Client: The target is an acylphosphatase-like domain-containing protein from Parabasalia.

Target sequence: MSATAYFTFHGHVQYAMFRQTIMRGAIKRGIEAGATNCTDDKNKVIATFRGDRAKIDDLVKTIGSGEVLNSWKAQVTSYEENKEGKAIEEHEVTNQNVDTIKWPGEVEIYIC

Starting minibinder: QYYTAEEAKKLSINQKLDLIEFLLKEAKKQGKETGVSQEELGQAFDDRSAAKAQEVIEKLLKALNQ

Consultant: All structures here, and all verdicts on whether a swap helps, hurts or preserves binding, are computed rather than measured.

Client: The first variant changes the binder's L to A at position 17 and R to K at position 48. L17 packs against target K102, and R48 against target I101.

Consultant: It ranks far lower than the start, with no reliable pose. Shorter side chains may weaken that packing, but neither swap can be blamed alone.

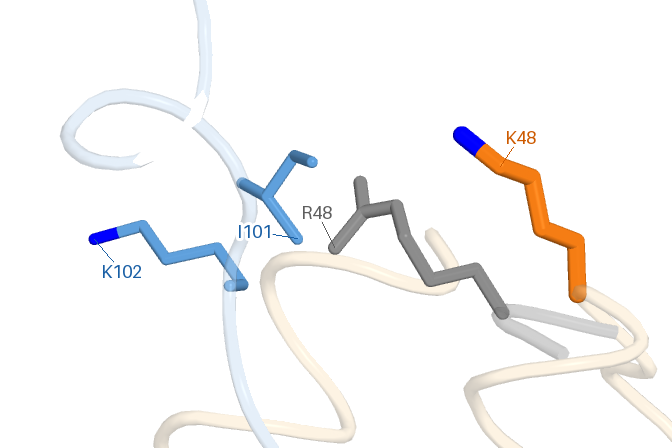
R to K at position 48 near target I101 and K102, with the old side chain gray, the new one orange and target residues blue. In every panel, a dashed line is a polar contact in that particular model; the text follows the consensus of the predictions, so the two can differ.

Client: What about D to L at position 46? This helix 3 aspartate packs against target Y15, hydrogen-bonds to its backbone and to target N37, and forms a salt bridge and backbone hydrogen bond with target R19.

Consultant: Computed binding goes down sharply, and the binder's placement becomes uncertain. Leucine has no charge or side-chain hydrogen bonds to offer, which probably leaves this polar site unsatisfied.

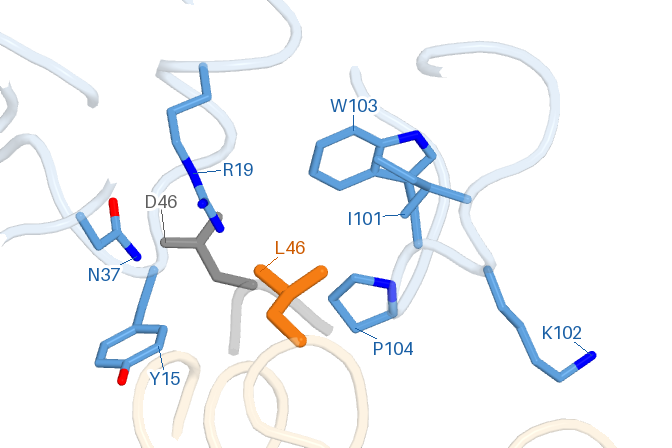
D to L at position 46, with target Y15, R19 and N37.

Client: And R to L at position 48 alone, the loop residue resting on target I101?

Consultant: That is predicted to destabilize the complex severely. No dependable pose emerges to explain why; an exposed loop may simply suit polar residues better.

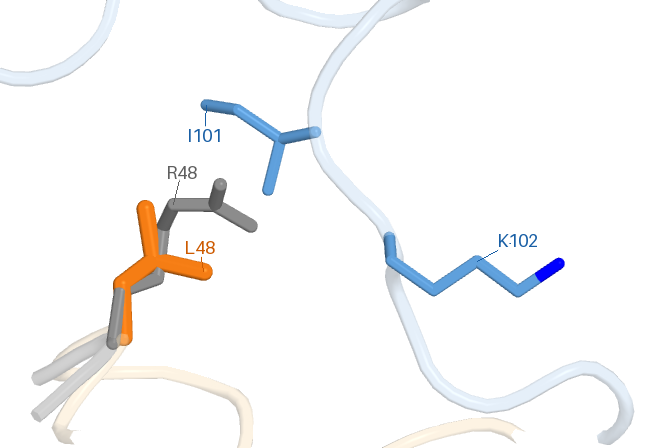
R to L at position 48, beside target I101 and K102.

Client: Next is N to H at position 14 with D to T at position 46. N14 grazes target T100 and K102, while D46 engages target Y15, R19 and N37.

Consultant: The pair ranks much lower and cannot be placed with confidence. Threonine is polar but cannot form the salt bridge, a plausible cause, though the histidine may contribute.

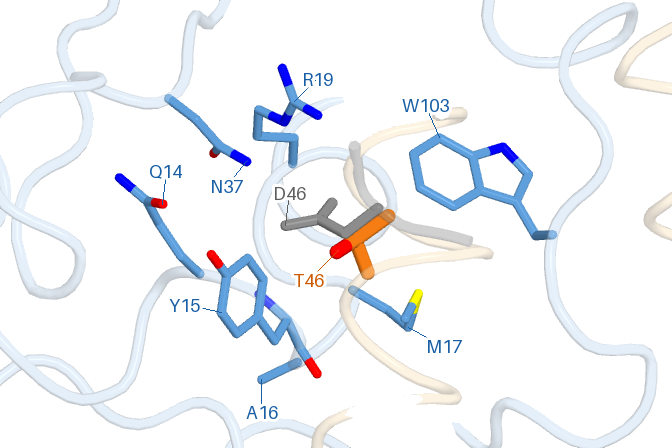
D to T at position 46, overlaid on the earlier pose, with target Y15, R19 and N37.

Client: How about K to R at position 28 with Q to M at position 43? K28 has no lasting target contact, and Q43 lies against target Y15.

Consultant: Computed binding goes up, making this the incumbent, our best design so far. M43 still packs against Y15, and R28 makes no consistent contact. Binder Q38 gains hydrogen bonds to the target backbone at Y15 and W72, and binder E39 now touches Y15. Meanwhile, binder E21 loses its bonds to target K102 and G105, and binder L41 leaves W72. Methionine may suit the aromatic ring better, but the swaps share the credit.

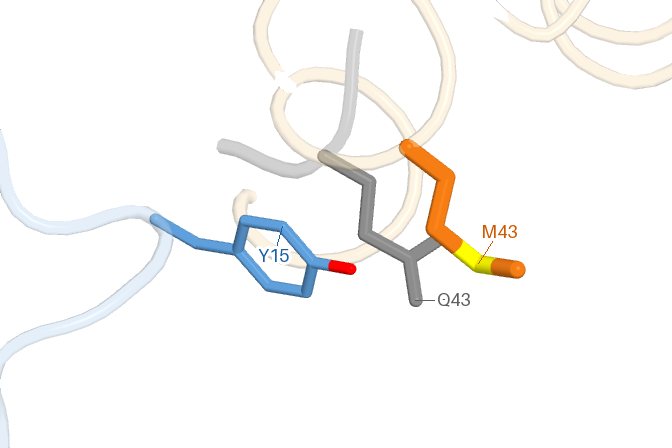
Q to M at position 43, beside target Y15.

Client: Then D to E at position 47? In the incumbent, D47 packs against and hydrogen-bonds to target Y15, and forms a salt bridge with target K42.

Consultant: It is predicted to diminish binding greatly. Glutamate keeps the Y15 contacts, but the salt bridge disappears, as do binder Q38's backbone bonds. The extra length apparently upsets the fit despite the identical charge.

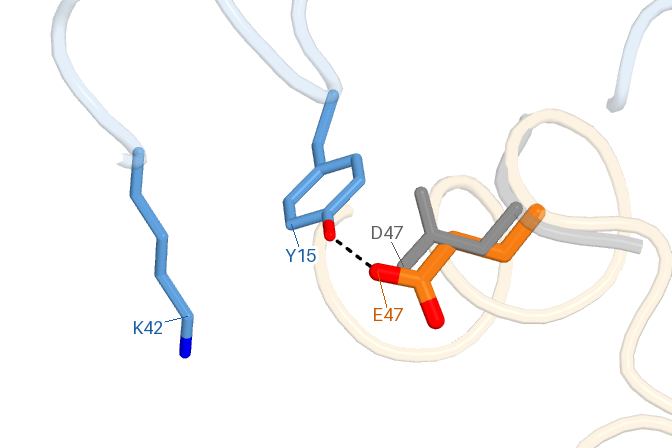
D to E at position 47, with target Y15 and K42.

Client: What happens with F to H at position 45? F45 nestles against target K102, W103 and P104.

Consultant: This variant ranks well below the incumbent. Histidine touches the same residues, yet binder Q38 again loses its backbone bonds. A smaller, more polar ring probably fills this hydrophobic patch less well.

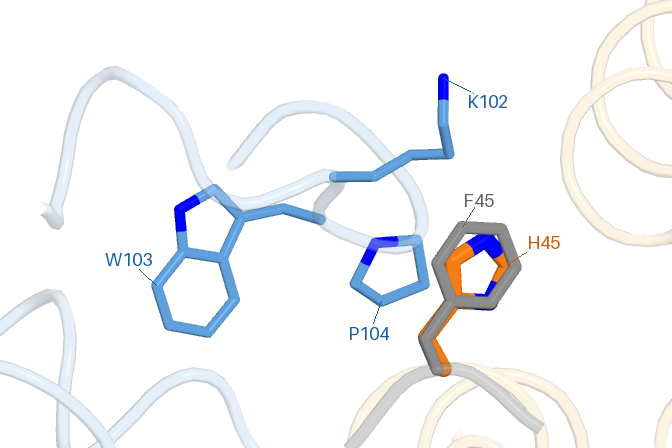
F to H at position 45, against target K102, W103 and P104.

Client: Consider L to M at position 17 with D to E at position 18. Both sit in helix 2 and meet target K102, L17 by packing and D18 by a salt bridge.

Consultant: Computed binding falls steeply, with no trustworthy pose. Both swaps are conservative, so shape may matter around K102, but their effects can't be separated.

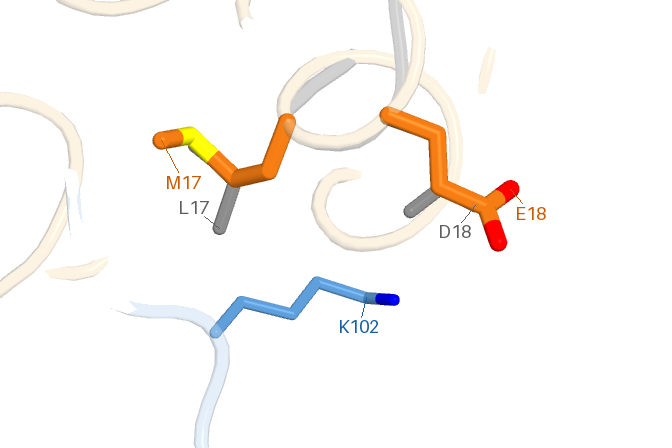
L to M at position 17 and D to E at position 18, overlaid on the earlier pose, with target K102.

Client: And Q to N at position 38? Q38 rests on target W72 and hydrogen-bonds to the backbone there and at Y15.

Consultant: It ranks lower. Asparagine still packs against W72 but loses the hydrogen bonds, presumably because its amide falls short.

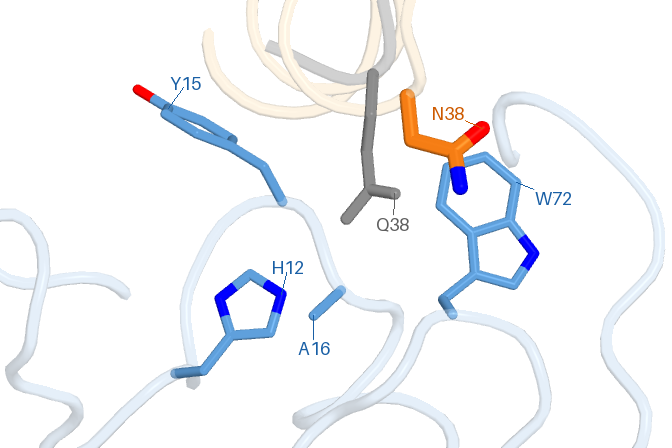
Q to N at position 38, with target Y15 and W72.

Client: Now D to Y at position 18 with D to L at position 47. D18 pairs with target K102, and D47 with target K42 and Y15.

Consultant: Together they are predicted to destabilize the complex badly, leaving the pose unresolved. Removing the negative partners of both lysines is a likely reason, though either swap could dominate.

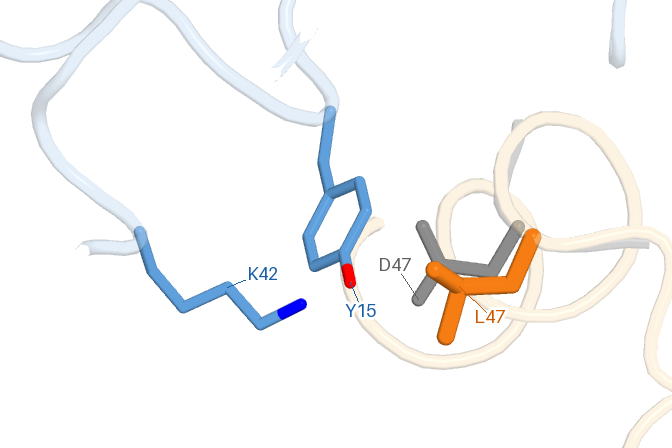
D to L at position 47, overlaid on the earlier pose, with target Y15 and K42.

Client: What of Q to A at position 38 with E to W at position 39? Q38 bonds to the target backbone at Y15 and W72, and E39 leans on Y15.

Consultant: The variant ranks far lower and has no convincing pose. Alanine cannot make those bonds, and tryptophan might crowd Y15; either or both could be responsible.

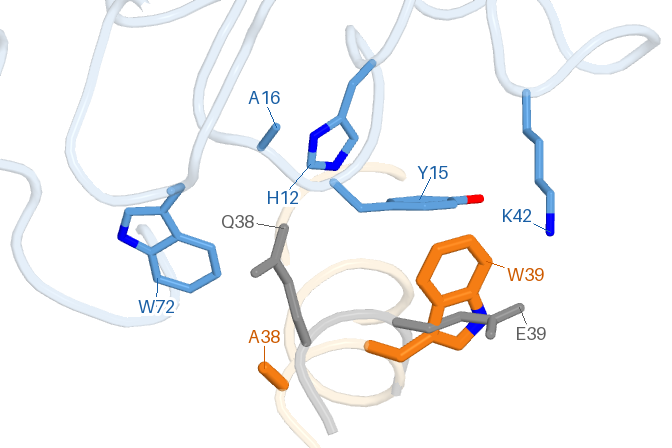
Q to A at position 38 and E to W at position 39, near target Y15, K42 and W72.

Client: How does E to N at position 21 fare? In the incumbent, E21 only brushes target K102 and W103.

Consultant: It is predicted to boost binding and becomes the incumbent, keeping R28 and M43. N21 hydrogen-bonds to the target backbone at W103 and G105 and packs against P104. A short, neutral amide seems to fit this loop better than a long acid. Elsewhere, binder D18 gains packing with K102, L41 returns to W72, and D46 regains its bond to the Y15 backbone.

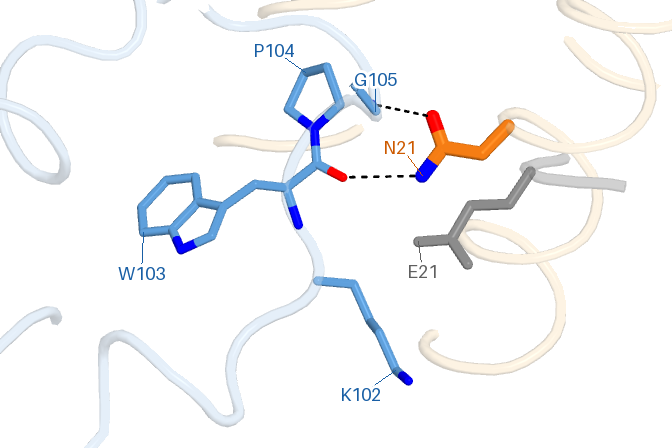
E to N at position 21, beside target W103, P104 and G105.

Client: Next comes M to F at position 43 with D to Y at position 46. Both touch target Y15, and D46 also bonds to target R19 and N37.

Consultant: Computed binding goes down a long way. F43 hardly reaches Y15. Y46 packs against target Y15, W103 and P104 but loses the aspartate's polar bonds, and binder D18 packs less against K102. Aromatic bulk seems a poor substitute for that network, although F43 may also cost something.

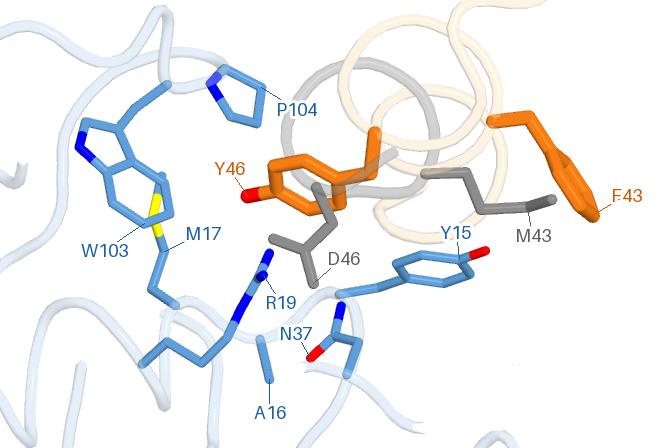
M to F at position 43 and D to Y at position 46, with target Y15, R19, N37, W103 and P104.

Client: And L to I at position 60, a helix 4 residue with no regular target contact?

Consultant: It ranks about level, so the incumbent stays. Isoleucine also stays clear of the target, and probably serves the fold similarly.

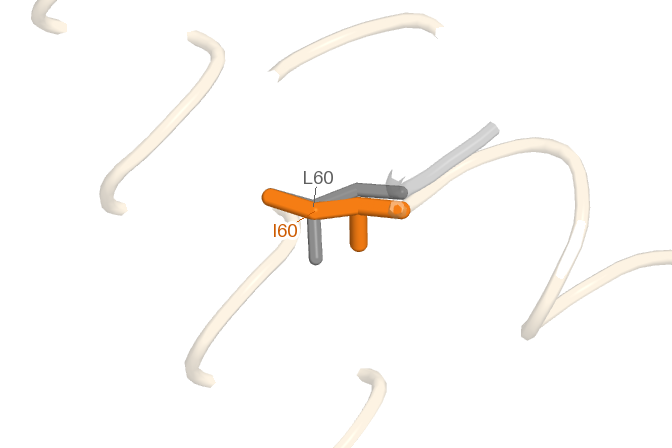
L to I at position 60, with no target residue close enough to draw.

Client: What about D to G at position 47? D47 currently packs against and hydrogen-bonds to target Y15.

Consultant: That is predicted to diminish binding markedly. Glycine scarcely touches Y15. Binder Q38 gains a bond to the target S71 backbone, and binder D46 reaches target A16 and M17, but these evidently don't compensate. Glycine may also loosen the helix.

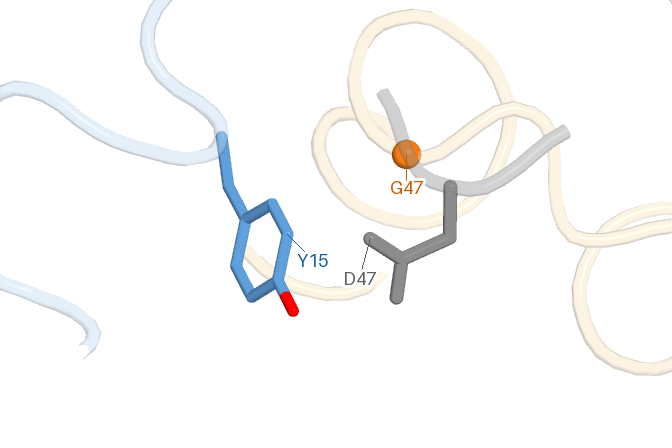
D to G at position 47, beside target Y15.

Client: Then R to N at position 48? By now R48 just skims target K102.

Consultant: Computed binding is essentially unchanged, and the incumbent keeps arginine. N48 makes no persistent contact, so the charge looks dispensable here. That fits a polar preference, though leucine was tried in an earlier design.

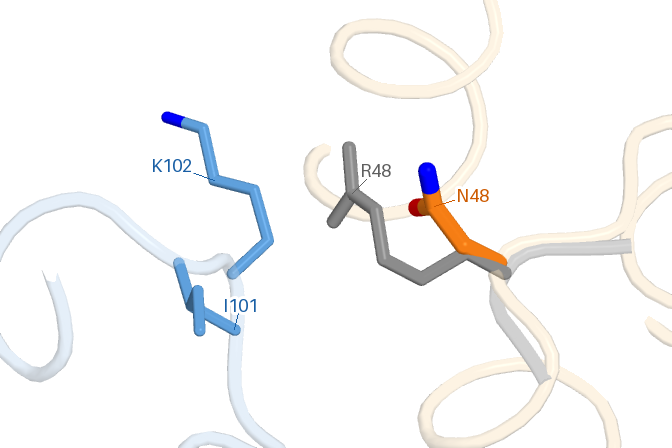
R to N at position 48, near target I101 and K102.

Client: How about D to A at position 18 with D to S at position 47? D18 packs and forms a salt bridge with target K102, while D47 holds target Y15.

Consultant: This ranks much lower, without a settled pose. Losing the carboxylates probably hurts, though position 18 is never changed alone, so its share is uncertain.

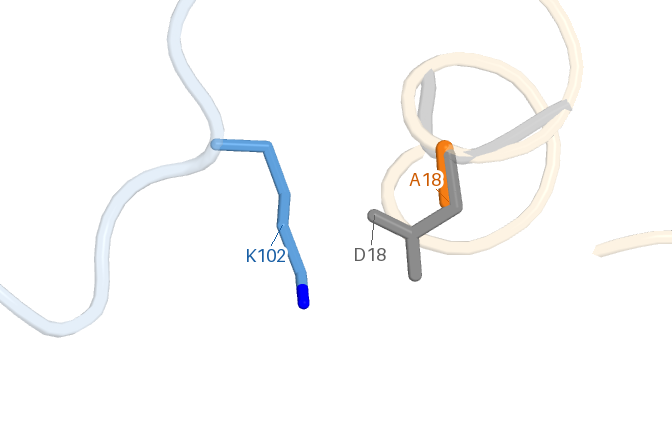
D to A at position 18, overlaid on the earlier pose, with target K102.

Client: And L to Q at position 19, in helix 2? L19 has no sustained contact with the target.

Consultant: It ranks higher and becomes the incumbent. Q19 makes no steady contact either, but binder Q38 gains a hydrogen bond to the target S71 backbone. The effect is presumably indirect, and the contacts don't establish how it arises.

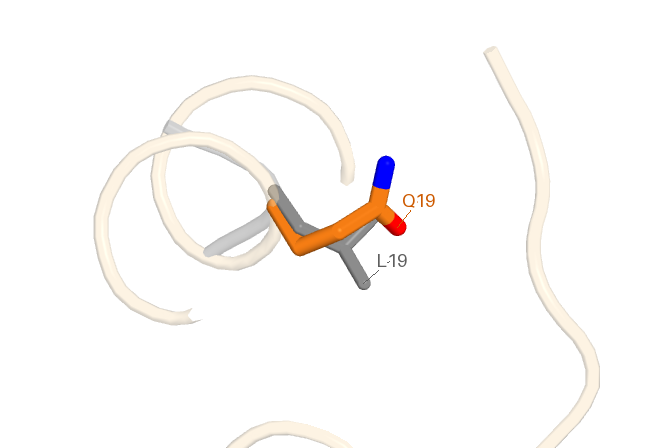
L to Q at position 19, with no target residue close enough to draw.

Client: Which design is best overall?

Consultant: That one, which ranks far higher than the start and has a confidently predicted interface. It carries L to Q at position 19, E to N at position 21, K to R at position 28 and Q to M at position 43. In this model, R28 also forms a salt bridge with target E106.

Final sequence: QYYTAEEAKKLSINQKLDQINFLLKEARKQGKETGVSQEELGMAFDDRSAAKAQEVIEKLLKALNQ

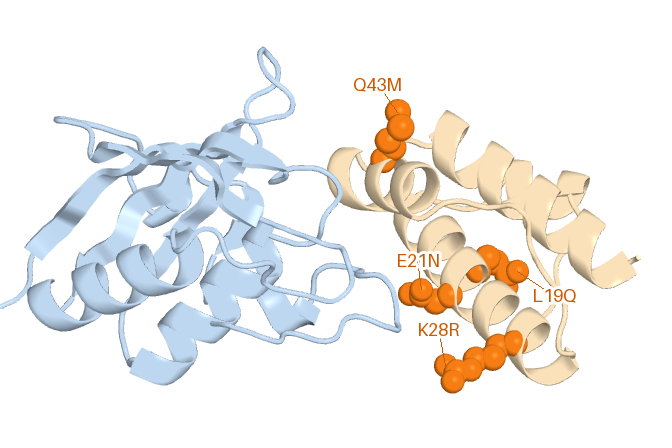
The final complex, target pale blue and binder pale orange, with side chains that differ from the start as orange spheres.

Client: So what does this target want from a binder?

Consultant: Around target Y15, the predictions favor aspartates at binder positions 46 and 47, the former also engaging target R19 and N37, with methionine alongside at 43. Near target W72, they favor glutamine at 38, long enough to reach the backbone, while binder L41 adds packing.

Along the target loop from K102 to E106, they favor phenylalanine at 45 for hydrophobic packing and asparagine at 21 for backbone hydrogen bonds. Leucine at 17, aspartate at 18 and arginine at 28 also belong to the best design, though the evidence comes only from paired swaps. Away from the contacts, glutamine is preferred to leucine at 19.

They argue against removing either helix 3 aspartate or putting leucine at 48. Even conservative swaps can be costly at the interface: avoid lengthening 47, shortening 38 or making the ring at 45 polar.